How does a small protein hold on to a surface where positive charges surround exposed hydrophobic side chains? That was the problem posed by this site on the ribonuclease P protein component from Alphaproteobacteria. Its arginines and lysines offered both charged tips and hydrocarbon stems, with leucine, phenylalanine and valine lying among them.

The target sequence was: MGVIKKRRDFLAMRGAAKAHAPSFLMLARENPENGPESRLGLTVTKKLGGAVVRNRIRRRLRAAAREVFPAHAAPGTDYVLVARKAAYARNYAMLLDDMKRALLRLSRSTT

The starting design, a 67-residue minibinder, was: SLEEELEAVLERGKAVIRKNPNPSEALDKAISIVESFFDENGIDDSDEAQDLLIEAILDFEAIAENQ

Folding the sequences together gives this model.
């Protein structure tokens, strides 16, 4: 599972498929340049809180993604998780379930 | 200040979308305005800059979809 870091790759998320969840918005876009690999970007803006709050949100979303994406992410696909405030304290098992459900919804939206 | 200029640039992008009935063309123009601002001001590919870019794209898309 790779990491998205380049401005160009974030710009390419324009028009991406979207799945809304309480703790995040998930964006998904097929990227042929990846070959079979999937990549993940994470957006945690300053409006969500101070550095301590944002770092906790990052850790929780990254941990959940590490557990969920390997089995559920589509190959050759770039994903961006746009954090929401609820990511700070949402029950972790529910966060995992939300993420699995979001990935399922996005697989239904392809084509 | 740079922050005030960025806010103005974002509002210009939103105005472009509200005035243009073609959502794809309007989005292209609005995003281009933000990109030019980043380039003209030497704003790097930092996590903060990429966060702002994604947020701008989503805001523009929401306006375009609600017209």
């Amino acid at each position: 599972m790779g990491v998205i870091k380049k401005r160009r790759d974030f710009l390419a998320m324009r028009g991406a498929a979207k799945a809304h969840a309480p703790s995040f918005l998930m964006l998904a876009r097929e990227n042929p340049e990846n070959g079979p690999e999937s990549r993940l970007g994470l957006t945690v803006t300053k409006k969500l809180g101070g550095a301590v709050v944002r770092n906790r949100i990052r850790r929780r979303l990254r941990a959940a993604a590490r557990e969920v994406f390997p089995a559920h992410a589509a190959p050759g696909t770039d994903y961006v998780l746009v954090a929401r405030k609820a990511a700070y304290a949402r029950n972790y098992a529910m966060l995992l379930d939300d993420m699995k459900r979001a990935l399922l919804r996005l697989s239904r939206s392809t084509t | 200040s740079l922050e005030e200029e960025l806010e103005a640039v974002l509002e210009r992008g939103k105005a472009v979308i509200r005035k243009n009935p073609n959502p794809s063309e309007a989005l292209d123009k609005a995003i281009s305005i933000v990109e030019s601002f980043f380039d003209e001001n030497g704003i790097d590919d930092s996590d903060e800059a990429q966060d702002l870019l994604i947020e701008a794209i989503l805001d523009f898309e929401a306006i375009a979809e609600n017209q």

All structures and effects on binding described here were computed, and none has been checked by experiment.

In the starting model, binder helix 2 lay against the target helix carrying R7, L11 and R14. Binder helix 3 touched that helix too, then reached across to the target's strands and to K46 and K47. Each trial made replacements in the best binder so far, the parent sequence.

## Trial 1

D28Y/E55Y ranked far worse than the starting design. Binder D28, on helix 2, had formed a salt bridge with target R14, while E55, on helix 3, had rested on target T45 and paired with K47. With both acids exchanged for bulky, neutral rings, the binder could not be placed reliably, and neither replacement could be blamed alone.

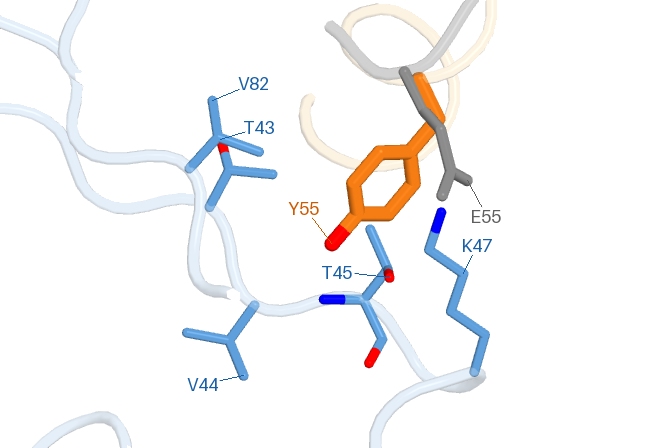
E55Y is overlaid on the parent pose, with the old side chain gray, the new one orange and target residues, including T45 and K47, blue. In every panel, a dashed line is a polar contact in that particular model; the text goes by what most predictions agree on, which may be fewer bonds.

## Trial 2

The predicted effect of D45L/E48D was negative. D45, in a binder loop, had only grazed target R7, whereas E48, on helix 3, had made a salt bridge with target K46. Aspartate kept the charge but shortened the reach, which may have mattered, although the variant's pose was too uncertain to tell.

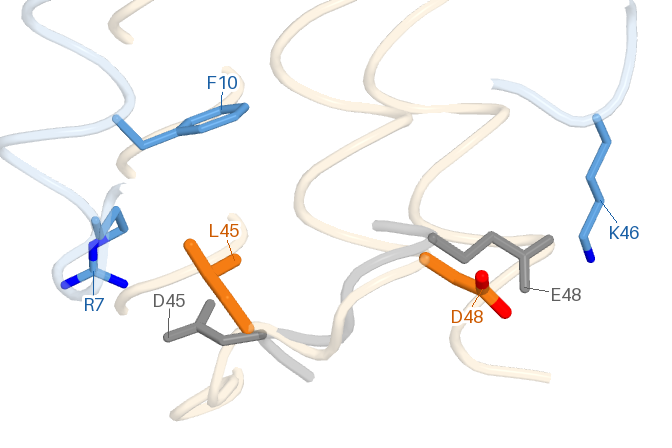
D45L/E48D is shown with target R7, F10 and K46.

## Trial 3

Q50I/D51N, both on helix 3, ranked worse. Binder Q50 had lain against target R7 and F10, and binder D51 against target T43. One replacement introduced branching near the backbone and the other removed a negative charge, but no dependable pose emerged to distinguish their effects. The starting design remained the parent sequence.

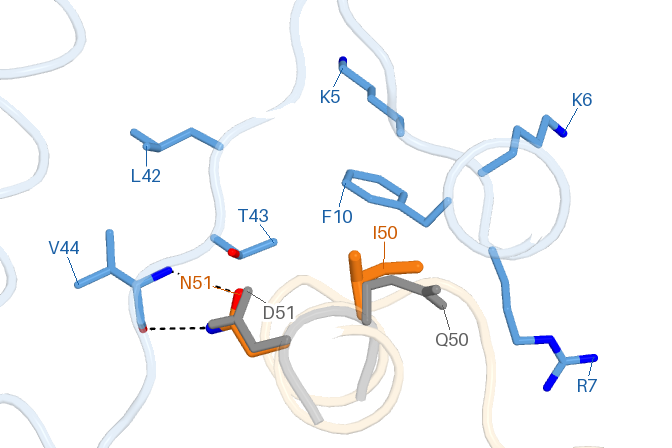
Q50I/D51N appears among target residues including R7, F10 and T43.

## Trial 4

I31L/D47E was computed to be favorable. On binder helix 2, I31 had touched target R14, and leucine now reached target L11 as well. On helix 3, D47 had lacked a steady partner, but glutamate formed salt bridges with target R58 and R62.

Both replacements preserved the chemistry while altering the geometry: one moved a branch, and the other extended an acid by one carbon. Either could have driven the gain, and both entered the parent sequence.

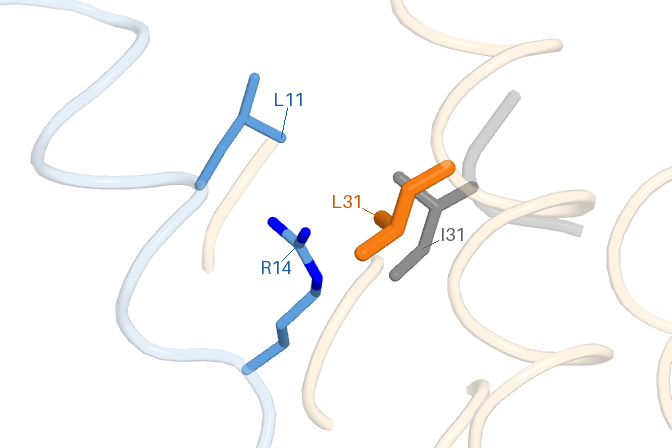
I31L is shown beside target L11 and R14.

## Trial 5

E35N/F38Y/E61I ranked better. On binder helix 2, N35 retained the contact with target L11 and added a hydrogen bond to R7, while Y38 leaned on that arginine as phenylalanine had. On helix 3, E61 had hydrogen-bonded to the target's G15 backbone and paired with its K18; isoleucine settled against target R14 instead. Binder I54 also lost contact with target V80.

Evidently, removing two acids could be compatible with improvement even against this basic surface. All three replacements were carried forward, their individual contributions unresolved.

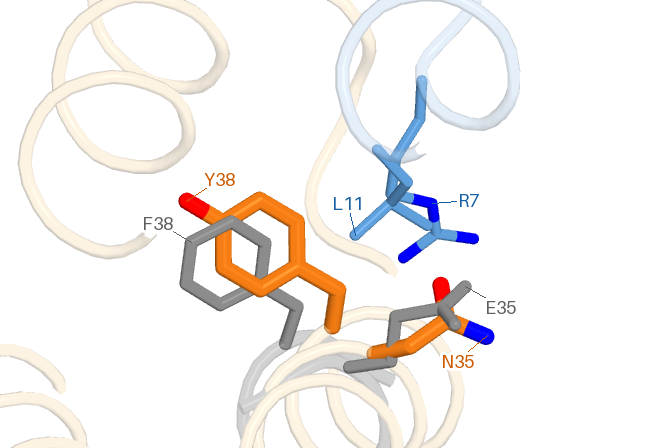
E35N/F38Y is shown with target R7 and L11.

## Trial 6

For D28N/N35S/Q50L, the predicted effect was strongly negative. Binder N28 made a hydrogen bond to target R14 in place of the salt bridge. Binder S35 made a backbone hydrogen bond with target R7, but lacked asparagine's side-chain bond and its contact with target L11.

Meanwhile, binder L50 touched target K5 as well as R7 and F10, and binder D45 gained contacts with target K6 and R7. This mixture of gains and losses did not readily explain so large a drop.

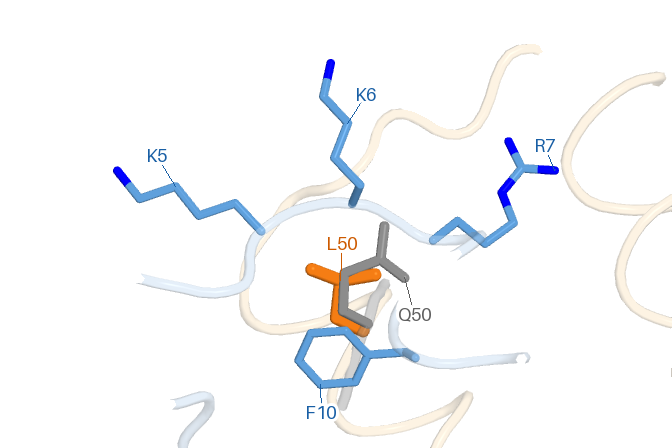
Q50L appears with target K5, K6, R7 and F10.

## Trial 7

D51K/E55D was computed to be highly unfavorable. On binder helix 3, D51 had hydrogen-bonded to target T43, and E55 had rested on target T45. The variant had no trustworthy pose. A positive charge near the target's lysines could plausibly have been repelled, and the shorter acid may have fallen short of its partner.

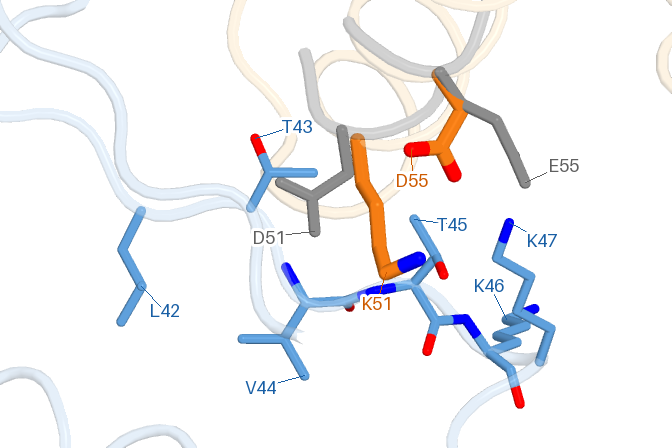
D51K/E55D is overlaid on the parent pose beside target residues L42 through K47.

## Trial 8

D45L/I57Q ranked much worse. The binder's loop residue D45 had only brushed target K5 and R7, but I57, on helix 3, had nestled against target L11 and R14. Putting an amide into that hydrophobic contact was a plausible cost, though the loop replacement and an uncertain pose left the cause open.

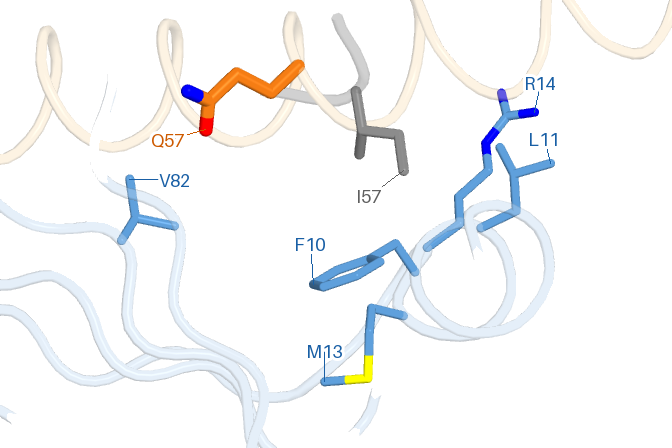
I57Q is shown among target residues including L11 and R14.

## Trial 9

D28N/L58F had a strongly negative predicted effect. Binder D28 had paired with target R14, and L58, on helix 3, had fitted against L25, L27 and V82 on the target's strands. No reliable pose was found. Phenylalanine was still hydrophobic, but its larger, flat ring may have suited that patch poorly.

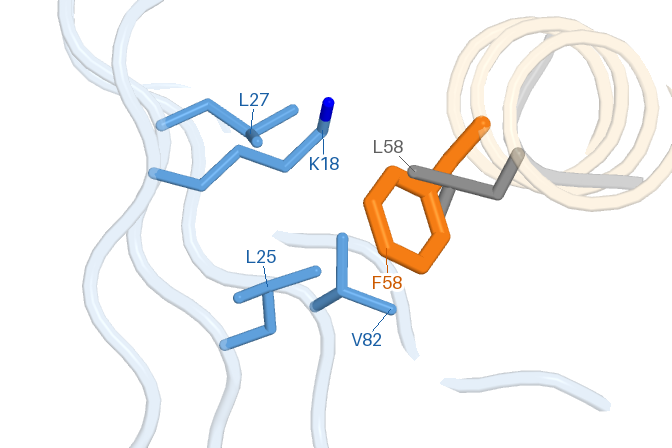
L58F appears with target K18, L25, L27 and V82.

## Trial 10

With N35Y/E47M, the binder ranked far worse. Its N35 had hydrogen-bonded to target R7 and touched L11, and its E47 had paired with target R62. Tyrosine demanded more room, and methionine could not form a salt bridge. Either might explain the result, but the variant's placement was too doubtful to decide.

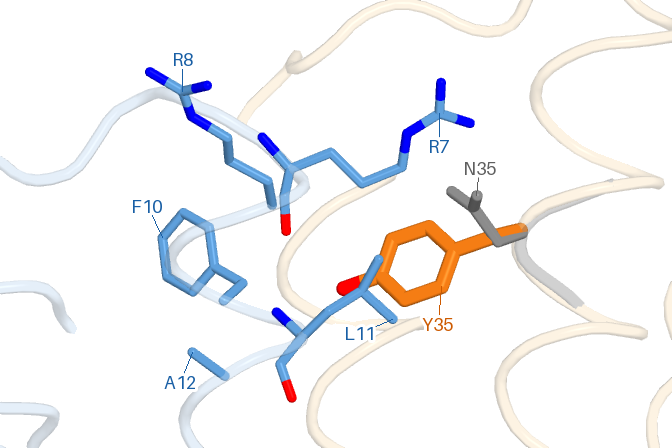
N35Y is overlaid on the parent pose near target residues including R7 and L11.

## Trial 11

D45Y/E55W was computed to be very unfavorable. In the binder loop, tyrosine lay against target K5, which aspartate had scarcely reached. On helix 3, tryptophan kept the contact with target T45 and added V82, while binder I54 lost target M13. The new aromatic contacts apparently did not compensate for the added bulk or the loss of two negative charges.

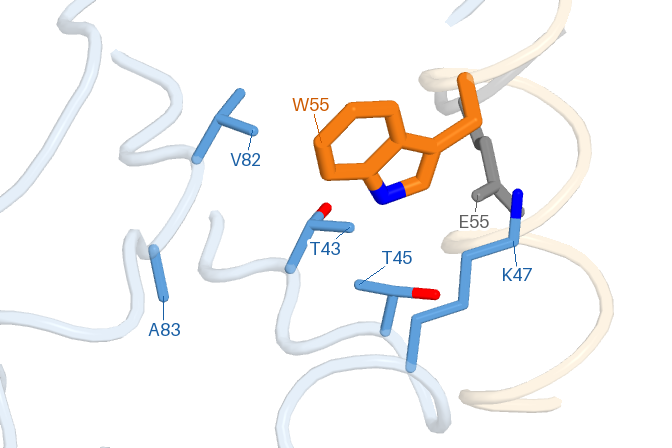
E55W is shown with target residues including T45, K47 and V82.

## Trial 12

The predicted effect of D28G/E65K was negative. Binder D28 and E65 had formed salt bridges with target R14 and K18, respectively. Glycine hardly touched the arginine, and lysine, near the end of helix 3, found no lasting partner. Beyond those losses, glycine may have loosened helix 2, and the new lysine may have been repelled.

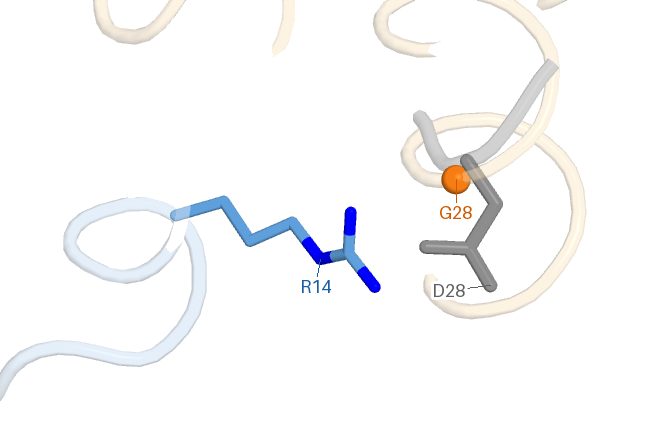
D28G is shown beside target R14.

## Trial 13

D28E/I57D ranked far worse. Binder position 28 kept the charge that had paired with target R14, but position 57 now carried an acid where isoleucine had covered target L11 and R14. The pose was uncertain. Together with trial 8, this suggested that position 57 needed a hydrophobic side chain even beside an arginine, although neither trial changed it alone.

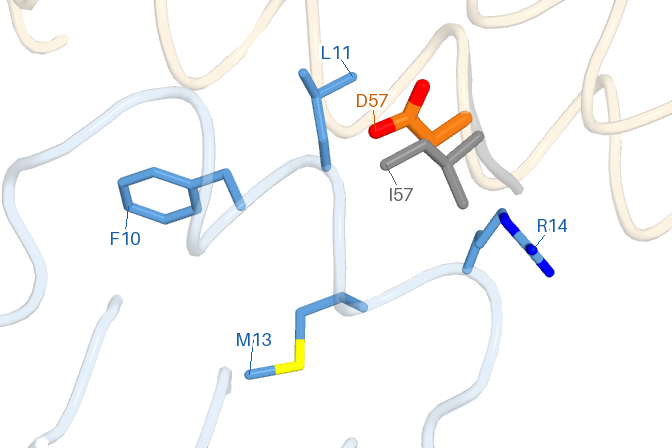
I57D is overlaid on the parent pose with target F10, L11, M13 and R14.

## Trial 14

E48W/I54Q/E55H was computed to be strongly unfavorable. Along binder helix 3, E48 had paired with target K46, I54 had contacted target F10, M13 and T43, and E55 had touched target T45. The replacements removed two acids and made a central hydrophobic residue polar. Without a credible pose, those possible costs could not be separated.

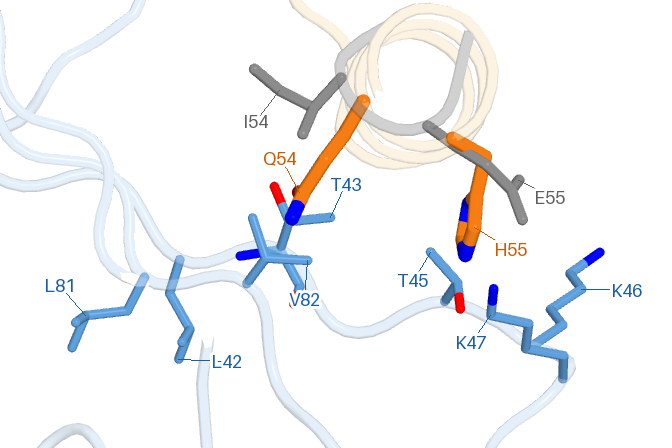
I54Q/E55H is overlaid on the parent pose near target residues including T43, T45 and K47.

## Trial 15

For L31H/L58F, the predicted effect was large and negative. Binder L31 had lain against target L11 and R14, and binder L58 against target L25, L27 and V82. The variant could not be positioned with confidence. A second poor result with F58 strengthened the suspicion of a shape mismatch, though the more polar histidine could also have contributed.

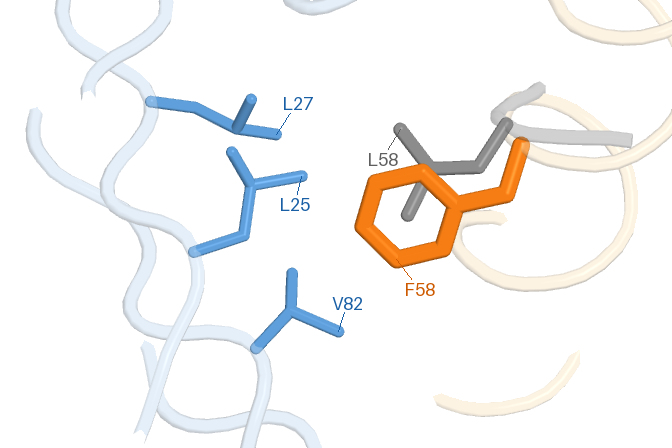
L58F is overlaid on the parent pose with target L25, L27 and V82.

## Trial 16

D28N/L52T ranked better than the parent sequence, which had stood since trial 5. Binder N28 exchanged the salt bridge with target R14 for a hydrogen bond. Position 52, on binder helix 3, had no steady target contact before or after.

The contacts did not explain the gain, but they showed that this salt bridge was dispensable here. They also turned suspicion toward the replacements that had accompanied D28N in trials 6 and 9. Both N28 and T52 were kept.

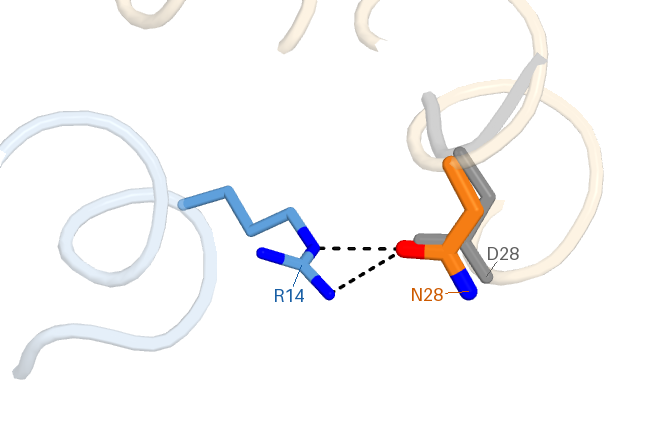
D28N appears beside target R14.

## Trial 17

The predicted effect of Q50L/I54M was positive, and both replacements were retained. In the parent model, binder Q50 had hydrogen-bonded to the target's K5 backbone and touched F10; leucine lay against target K5, R7 and F10. Binder M54 kept isoleucine's contacts with target F10 and T43, but traded M13 and V80 for L27, perhaps helped by its longer, flexible chain. Binder D45 also gained contact with target K6 and a hydrogen bond to the R7 backbone.

Two of the three replacements from trial 6 had now appeared in improved designs. That left N35S as the likeliest culprit there, although the surrounding sequences differed.

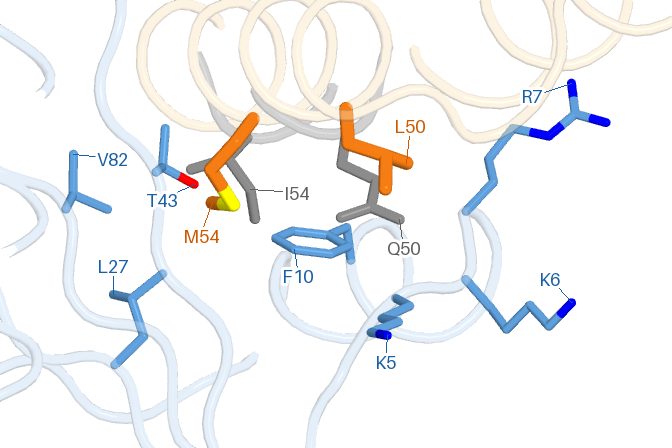
Q50L/I54M is shown with target residues including K5, R7, F10, L27 and T43.

## What the predictions favored

The best design came from trial 17 and carried D28N/L31's leucine in place of isoleucine, together with E35N/F38Y/D47E/Q50L/L52T/I54M/E61I. It ranked far better than the start, and its interface was predicted with confidence.

Its sequence was: SLEEELEAVLERGKAVIRKNPNPSEALNKALSIVNSFYDENGIDDSEEALDTLMEAILDFIAIAENQ

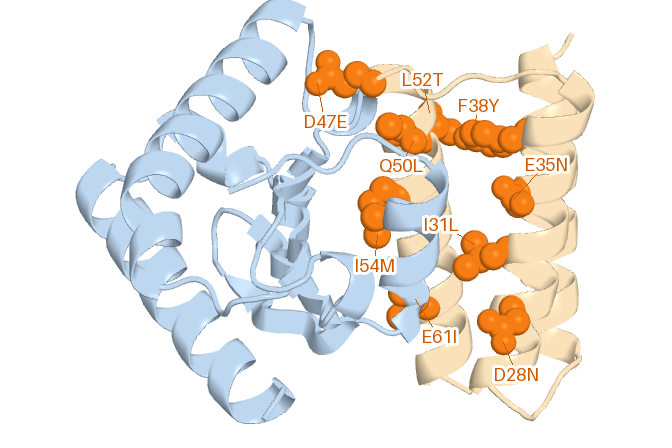
The whole final complex is shown with the target pale blue, the binder pale orange and the side chains that differ from the start as orange spheres.

The predictions favored a hydrophobic center built largely from aliphatic side chains. Binder L31, L50, L53, I57 and I61 covered the target helix around R7, F10, L11 and R14, with binder Y38 also against R7. Binder M54 spanned the target's helix and strands, and L58 met target L25 and V82.

Around that center, they favored acids with enough reach: binder D39 for target R7, E47 for target R58 and R62, E48 for target K46, E55 for target K47, and E65 for target K18. Compact polar groups supplied hydrogen bonds, from binder N28 and N35 to target R14 and R7, and from binder D45 and D51 to the target backbone.

Because replacements always came in groups, the cautions remained inferences. The predictions favored avoiding polar side chains at binder positions 31, 54 and 57, aromatic rings at 55 and 58, lysine at 51 and 65, and serine or tyrosine at 35. Overall, they favored a binder that laid well-fitted hydrophobic side chains along the target's helix and strands and met the surrounding charges with acids and amides.